Designing a minibinder against bacterial glutamyl-tRNA amidotransferase

The target was a bacterial glutamyl-tRNA amidotransferase, possibly a single domain of it: MSLQEQISAALKDAMRARDEVKMSTLRLVLTAIKKREKEARSLLEDQEVISVITTQIKQRRESIEQYRQAGREDLAQTEESELQILQGYMPEQVSEEEISNTLDEIIAEVGAASMKDMGTVMKAAMAKLAGKAEGGAINAMVKEKLSS

The starting binder was: MSLLEEYLEIIKKVKDPKSAEKAIDKLIDFYVENMDEDKELTIIILQALNLSEDNPDPIKFAEDLYKELEKKVQ

In silico complex, binder last:
Amino acid sequence: MSLQEQISAALKDAMRARDEVKMSTLRLVLTAIKKREKEARSLLEDQEVISVITTQIKQRRESIEQYRQAGREDLAQTEESELQILQGYMPEQVSEEEISNTLDEIIAEVGAASMKDMGTVMKAAMAKLAGKAEGGAINAMVKEKLSS
Amino acid sequence: MSLLEEYLEIIKKVKDPKSAEKAIDKLIDFYVENMDEDKELTIIILQALNLSEDNPDPIKFAEDLYKELEKKVQ
């Protein structure tokens, strides 16, 4: 079962259970997926769905930060609940040490030596670490490794 | 067949509690498939499904939704 199919089924279950937070969260994900599918005129692959979810996770983390700085723990808790729902569809995250070791292996394997190899390294890194680490974290770490 | 007509076809099959439960499942499925096409209709369906919580009679739910959708056919 594809990730989009899992999300669709979960939305149906949330609607039957009247779980408003889960309904709202998954409706936004599915709306974003369908919009991208219309633009691409094709179904999204799991990796593209993970990209949608990653974007929404970032949005929730930013909102949580803002609400807590404003003293609005009630709103922060709502966003935290939505964040936890989204994280349930992501692969288990790997540590920075595991990311670093994986990138060292990739850099050695492709023979990368400088920033001109950034694209090649990033393509291989995203293939191996998709959904297990944030693309921004991967990008920053690759830049650090190739710049040194 | 229009999106509205599809929704009407689903709910007019309600005759008893079992067919009502099946129709609600179909409404949810069809809503999820078409949620980006007609925002006004999508809101009506979602509101109707939320109202079914306040009125647990699935047959009355189907009757109320049918009346609401008929207003749009005009």

All structures and outcomes here are computed predictions, and none was checked by experiment.

Variant 1. The first swap was D to L at position 38, a binder loop residue with no steady target contact. It was predicted to be deleterious, so the starting binder remained the working design. The variant could not be placed on the target with confidence. Contacts offer no explanation, though aspartate often helps shape loops in ways leucine cannot.

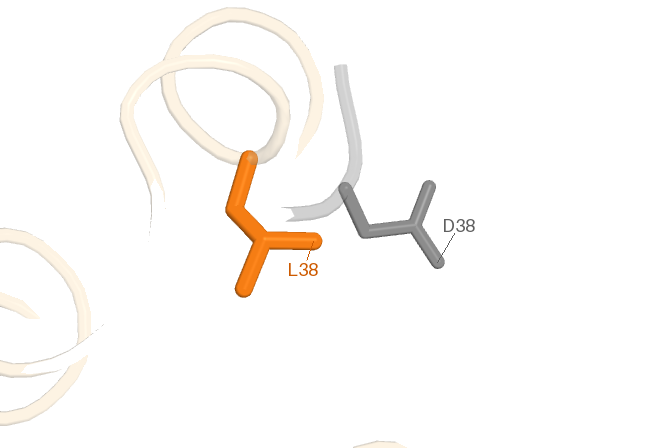
D to L at position 38, overlaid on the earlier pose with no target residue near enough to draw; close-ups show old side chains in gray, new ones in orange and target residues in blue. Each close-up shows one of several predicted models, with close polar atoms joined by dashes; a bond that most other predictions lack is treated as absent in the text.

Variant 2. This combined I to Q at position 28, V to Y at 32 and L to D at 46. In helix 2, I28 had packed against target K12, M15 and R16, and V32 against L11 and K12, with a backbone hydrogen bond to K34. In helix 3, L46 had rested on target R27. The variant was a far poorer predicted binder and was dropped. No reliable binding arrangement emerged, plausibly because greasy contacts had been traded for polar or bulky groups.

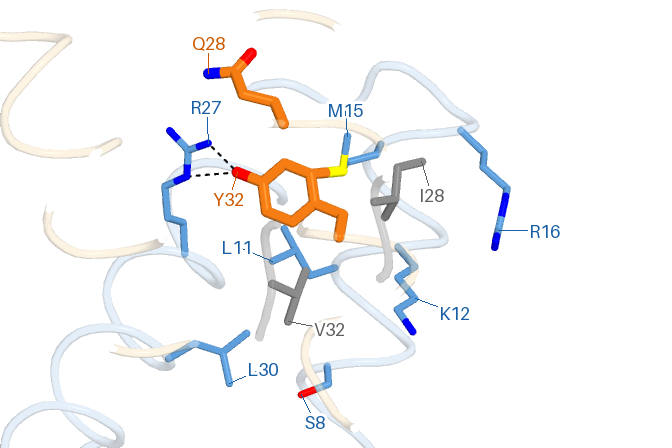
V to Y at position 32 and I to Q at 28, with target residues including L11, K12, M15 and R16.

Variant 3. The swaps were Y to F at position 31, S to T at 52 and P to K at 56. Y31 had lain against target M15, S52 had hydrogen-bonded to target R18, and P56 had no regular partner. Together they were predicted to be beneficial, giving a new working design. F31 kept M15, while T52 and K56 made no steady contact. Binder L49 gained packing on target M15, R18 and M23, although E53 left R18. That hydrophobic packing may explain the gain, but no single swap can be credited.

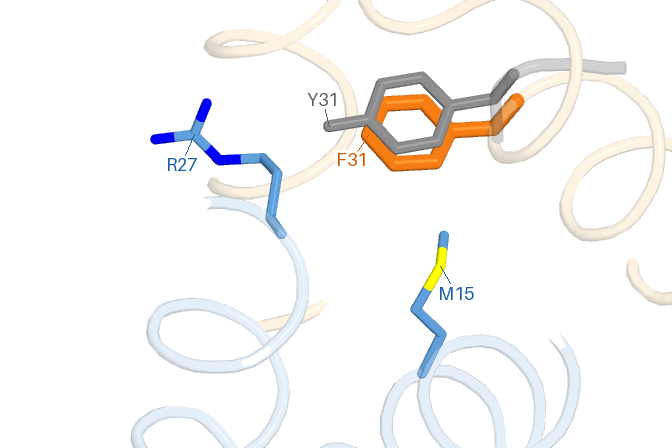
Y to F at position 31, with target M15 and R27.

Variant 4. Next came E to K at position 53, where the loop glutamate now lacked a steady target contact. This was a better predicted binder and became the working design. K53 packed against target R18, and binder F31 and D36 gained contacts with target R27 and T31, respectively. Lysine's long carbon chain can lie along an arginine, and its charge probably suited the nearby target E20 better than another acid did.

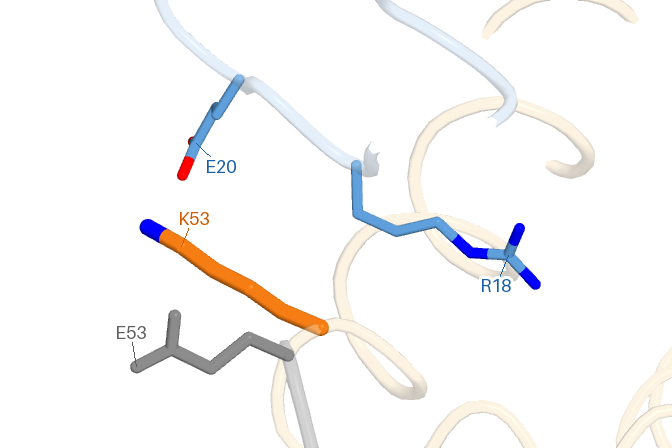
E to K at position 53, with target R18 and E20.

Variant 5. This made I to N at position 28, D to A at 29 and K to I at 56. I28 had covered target K12, M15 and R16, and D29 had formed salt bridges with K12 and R16. In the working design, K56 had lain against target A17 and R18, hydrogen-bonding to the A17 backbone. The set was predicted to be very harmful and was discarded. The binder sat differently, with N28 touching only M15 and neither A29 nor I56 engaged. Losing packing and charge pairing together probably unseated it.

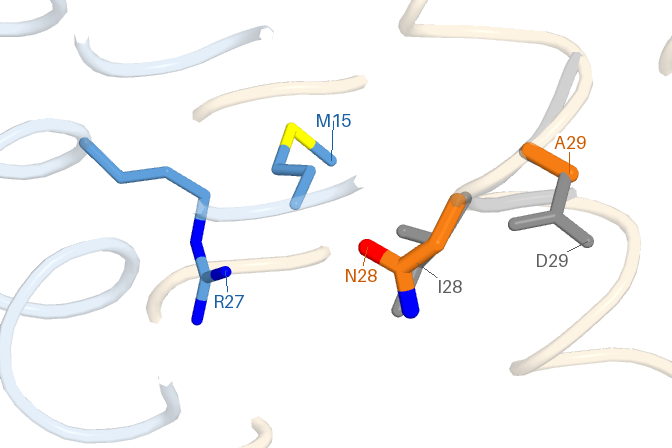
I to N at position 28 and D to A at 29, with the old binder overlaid on the new pose beside target M15 and R27.

Variant 6. The swap was L to N at position 49, where the helix 3 leucine had nestled against target M15, R18 and M23. Predicted to be strongly deleterious, it was not kept. N49 only grazed those residues. Binder N50 gained a hydrogen bond to target E20, but F31 lost R27 and K56 lost R18. A polar amide was probably a poor substitute for leucine against the methionines.

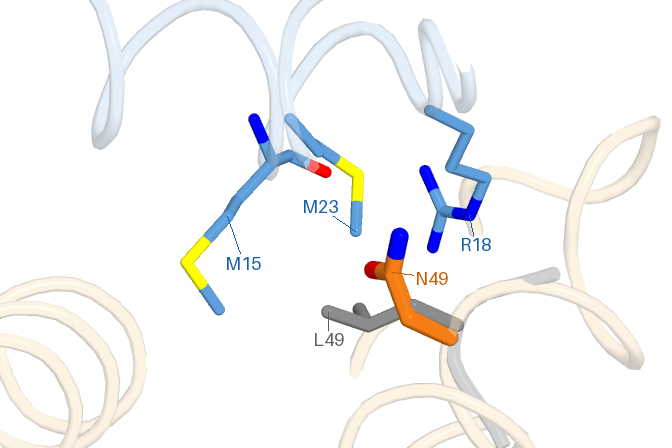
L to N at position 49, with target M15, R18 and M23.

Variant 7. Here E to L at position 33 accompanied F to L at 61. E33 had only brushed target K34, and F61, in helix 4, had only brushed R18. A much poorer predicted binder resulted, leaving the working design unchanged. L33 stayed marginal and L61 packed on R18, but binder D36 lost packing on target T31 and K56 on R18. Removing the ring may have disturbed the binder's core, though the contacts do not establish this.

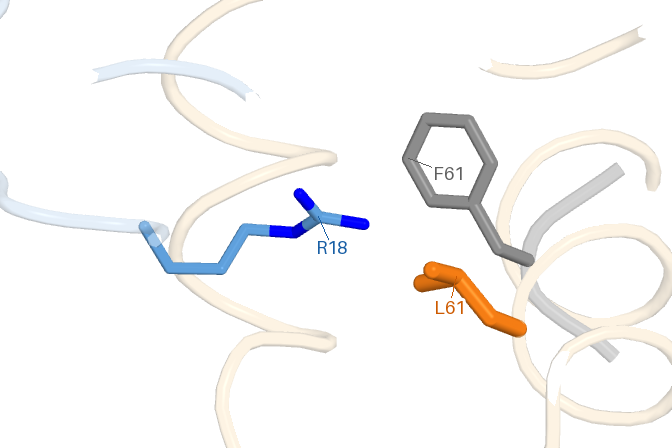
F to L at position 61, with target R18.

Variant 8. The swaps were E to D at position 33 and N to Q at 50, residues that had skimmed target K34 and E20, respectively. The pair was predicted to be harmful and was set aside. Yet D33 formed a salt bridge with target K12, Q50 packed on and hydrogen-bonded to E20, and binder V32 reached target S8, while K56 lost R18. Exposed polar contacts may add little because water competes for them.

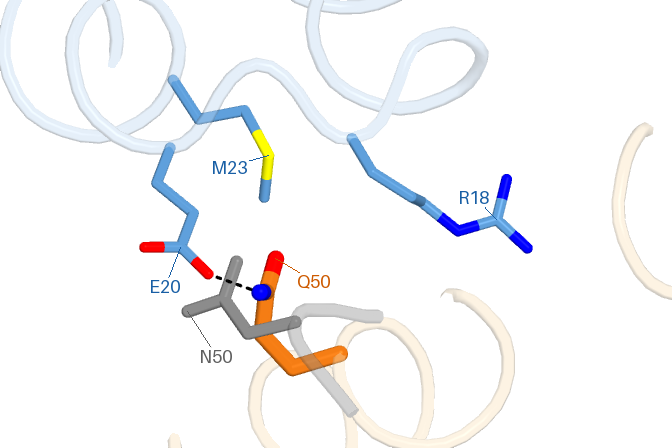
N to Q at position 50, with target R18, E20 and M23.

Variant 9. This joined I to L at position 28, D to Q at 36 and T to E at 52. I28 had packed on target K12, M15 and R16, D36 had packed on and hydrogen-bonded to T31, and T52 had by now hydrogen-bonded to R18. The combination was predicted to be highly deleterious and was dropped. L28 kept the same partners, Q36 touched T31 and K34 without the hydrogen bond, and E52 lay against R18, bonding through backbone. However, binder F31 lost R27, and L49 and K56 lost packing on R18, suggesting a looser overall fit.

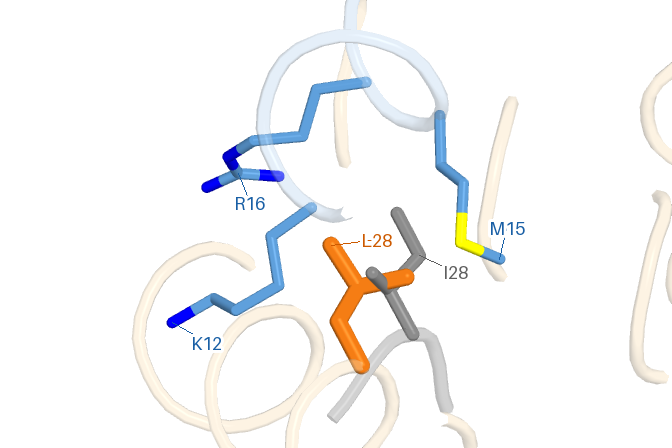
I to L at position 28, with target K12, M15 and R16.

Variant 10. The changes were F to L at position 31 and K to V at 56. F31 had spanned target M15 and R27, while K56 had engaged A17 and R18. This was a far poorer predicted binder and was not retained. L31 reached only M15, and V56 had no steady partner. Despite new contacts with target S8 and K34, binder D36 left T31 and L49 left M15. Both replacements may have lacked the necessary reach.

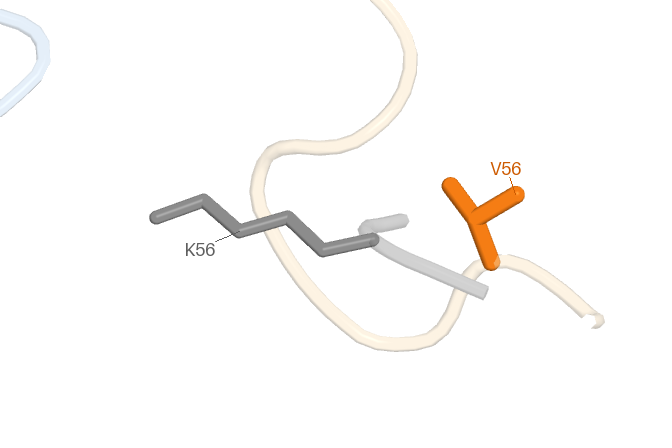
K to V at position 56, with the old binder overlaid on the new pose and no target residue near enough to draw.

Variant 11. M to L at position 35 was paired with L to S at 46. The loop residue M35 had touched target L11, R27 and L30, and L46 had leaned on R27. The prediction was that the pair would be very harmful, so neither swap was kept. L35 contacted R27, L30 and K34, but S46 hardly reached R27, and binder K56 lost R18. Serine probably left the arginine's carbon chain uncovered, although either swap could have contributed.

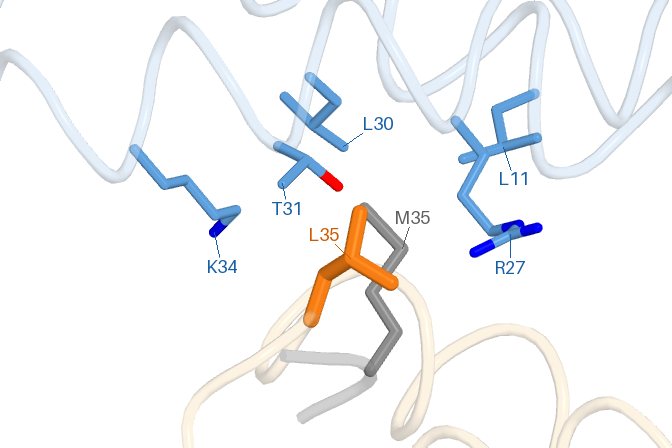
M to L at position 35, with target L11, R27, L30, T31 and K34.

Variant 12. The lone swap was D to E at position 29, whose aspartate had paired with target K12 and R16. It was predicted to be strongly deleterious and was discarded. E29 kept the salt bridges and packed on K12, but binder F31 lost target R27 and D36 lost T31. The extra methylene may have shifted the binder, preserving local charge pairs at the expense of contacts farther away.

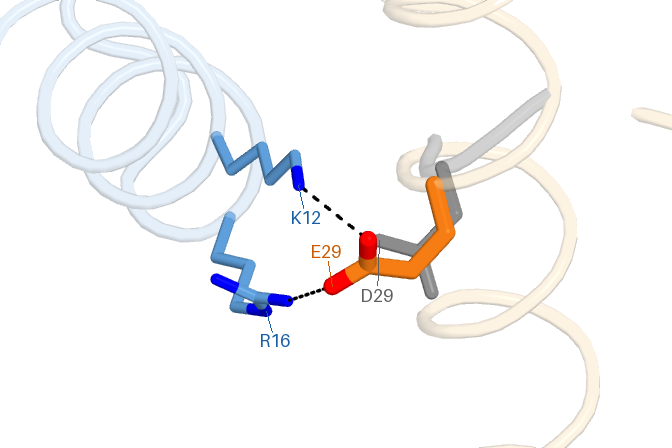
D to E at position 29, with target K12 and R16.

Variant 13. This combined M to V at position 35 with V to L at 73. M35 had packed on target L11, R27 and L30, while V73, in helix 4, had no steady partner. The swaps were predicted to be helpful, and both entered the working design. V35 touched R27, L30 and K34, and L73 stayed off the interface. Binder D36 gained packing and a salt bridge with target R27, while V32 gained S8 but lost its backbone bond to K34. The compact valine may have let the loop settle closer, though L73 could also have mattered.

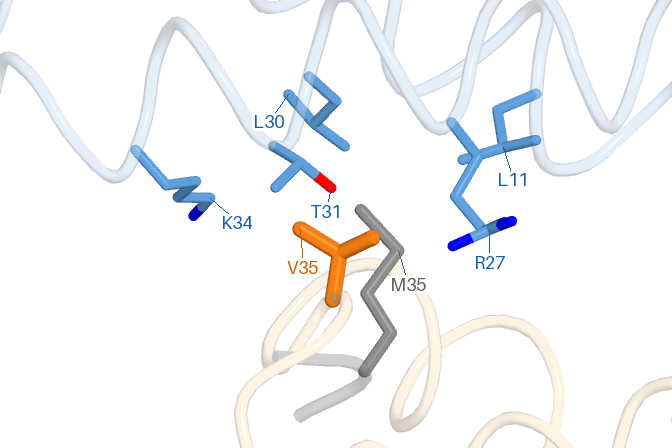
M to V at position 35, with target L11, R27, L30, T31 and K34.

Variant 14. Helix 3 received L to V at position 41 and N to V at 50. L41 had made no regular target contact, and N50 had just grazed target E20. The result was a poorer predicted binder, which was left behind. V41 stayed unengaged and V50 packed on E20, but binder K53 lost the salt bridge it had made with E20. D29 and D36 also lost packing on target K12 and R27. Valine may have crowded that charge pair, and it generally favors helices poorly.

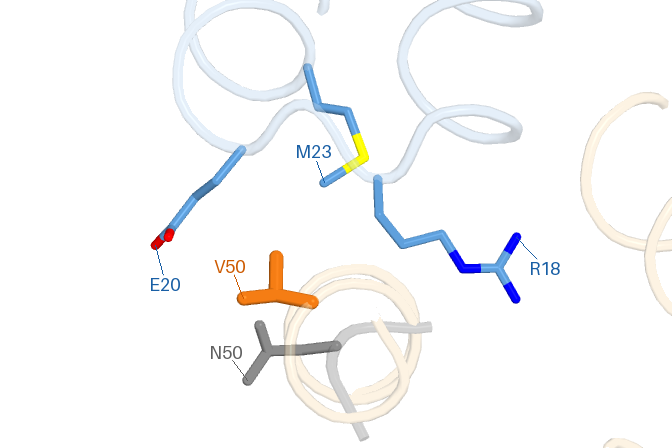
N to V at position 50, with target R18, E20 and M23.

Variant 15. The swaps were I to A at position 24, in helix 2, and K to E at 39, in helix 3. Neither old residue had steadily touched the target. They were predicted to be very harmful and were dropped. The new residues also made no steady contact, yet binder D36 lost target R27 and its hydrogen bond to T31. The effect was presumably indirect, perhaps through weaker internal packing or added negative charge near the acidic loop.

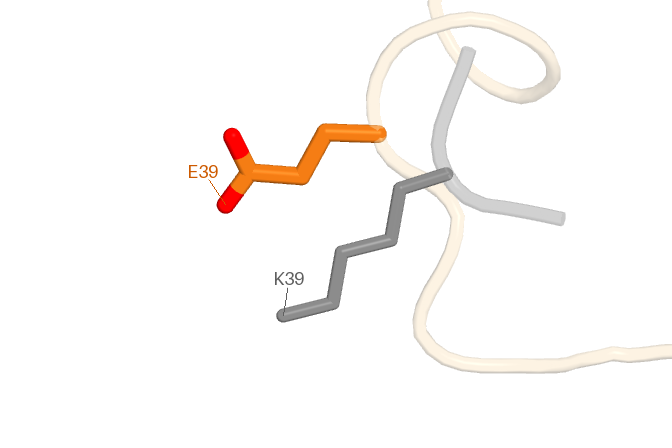
K to E at position 39, with no target residue near enough to draw.

Variant 16. Here E to Q at position 6, in helix 1, accompanied I to L at 43, in helix 3. Both sites had lacked steady target contacts. The pair was predicted to be neutral, and the working design stayed as it was. Neither replacement engaged the target, consistent with conservative changes outside the interface.

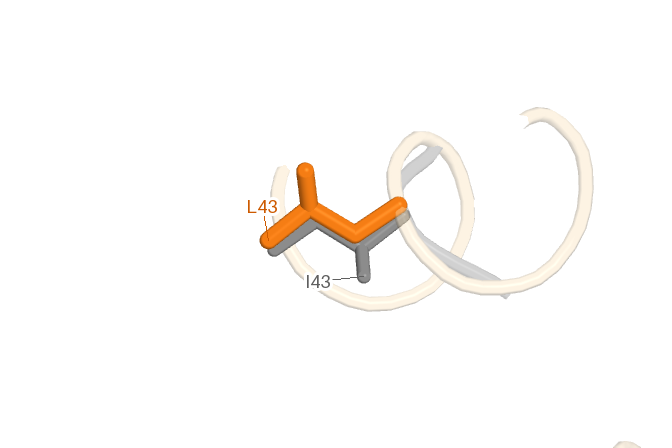
I to L at position 43, with no target residue near enough to draw.

Variant 17. This made F to Y at position 31, L to W at 46 and T to S at 52. F31 had packed on target M15 and R27, L46 on R27, and T52 had hydrogen-bonded to R18. It was a much poorer predicted binder and was not adopted. Y31 kept M15 and hydrogen-bonded to R27, W46 spread across target M15, M23, S24 and R27, and S52 scarcely met R18. Binder D36 paired with target K38 but lost R27 and its bond to T31. The larger side chains may have displaced D36 from R27.

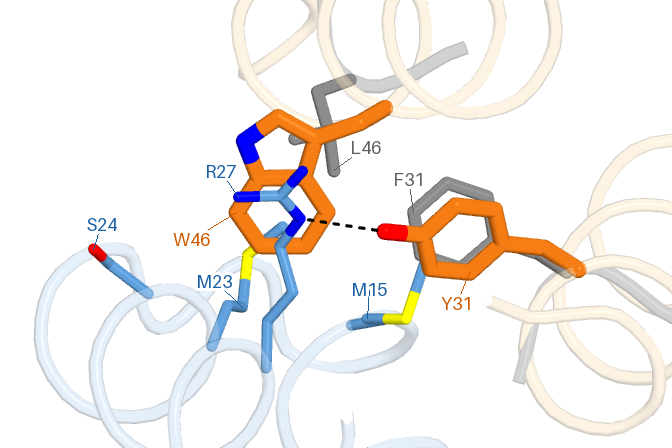
L to W at position 46 and F to Y at 31, with target M15, M23, S24 and R27.

Variant 18. The swap was E to D at position 37, where the loop glutamate had formed a salt bridge with target K38. It was predicted to be deleterious and was not kept. D37 had no steady target contact, probably because the shorter acid could not reach the lysine.

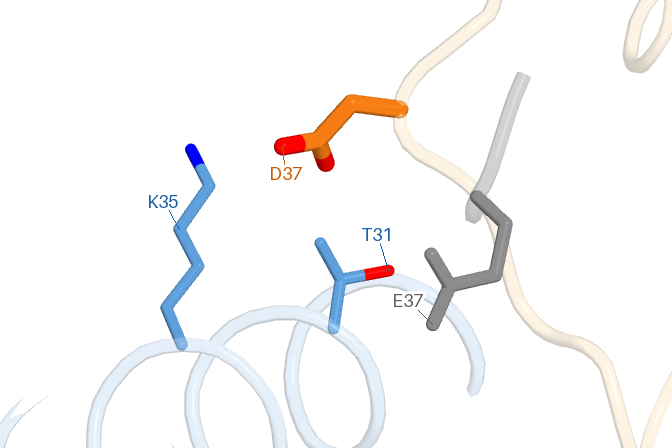
E to D at position 37, with the old binder overlaid on the new pose beside target T31 and K35.

The best design overall was variant 13, a far better predicted binder than the start, with a confidently modelled interface. It carried F31, V35, T52, K53, K56 and L73: MSLLEEYLEIIKKVKDPKSAEKAIDKLIDFFVENVDEDKELTIIILQALNLTKDNKDPIKFAEDLYKELEKKLQ

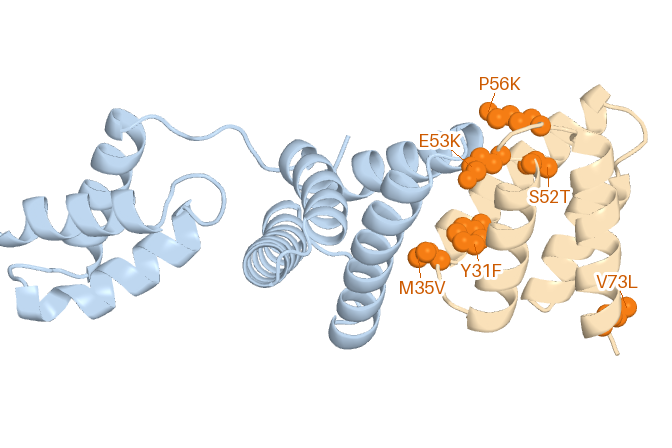
The final complex, with the target in pale blue, the binder in pale orange and side chains that differ from the start as orange spheres.

The predictions favor a hydrophobic center fitted to the target's M15, L11 and L30 and the carbon chains of its lysines and arginines. Binder I28, F31, V32, V35, L46 and L49 supplied it. The evidence was clearest for a nonpolar residue at 49, since the others were changed only in combinations.

Around that center, the predictions favor acids of suitable length. Binder D25 and D29 met target R16, with D29 also meeting K12, while D36 engaged R27 and T31, and E37 reached K38. Position 29 preferred the shorter acid and 37 the longer. At the edge formed by target R18 and E20, lysine was favored over glutamate at binder position 53, alongside a hydrogen-bonding T52 and a long K56.

The predictions argue against polar replacements in the center and suggest caution with extra bulk near target R27. They also argue against leucine at binder position 38 and against assuming that residues outside the interface are free to change. New contacts were no guarantee of better predicted binding, particularly when existing ones at target R18, R27 or T31 were lost.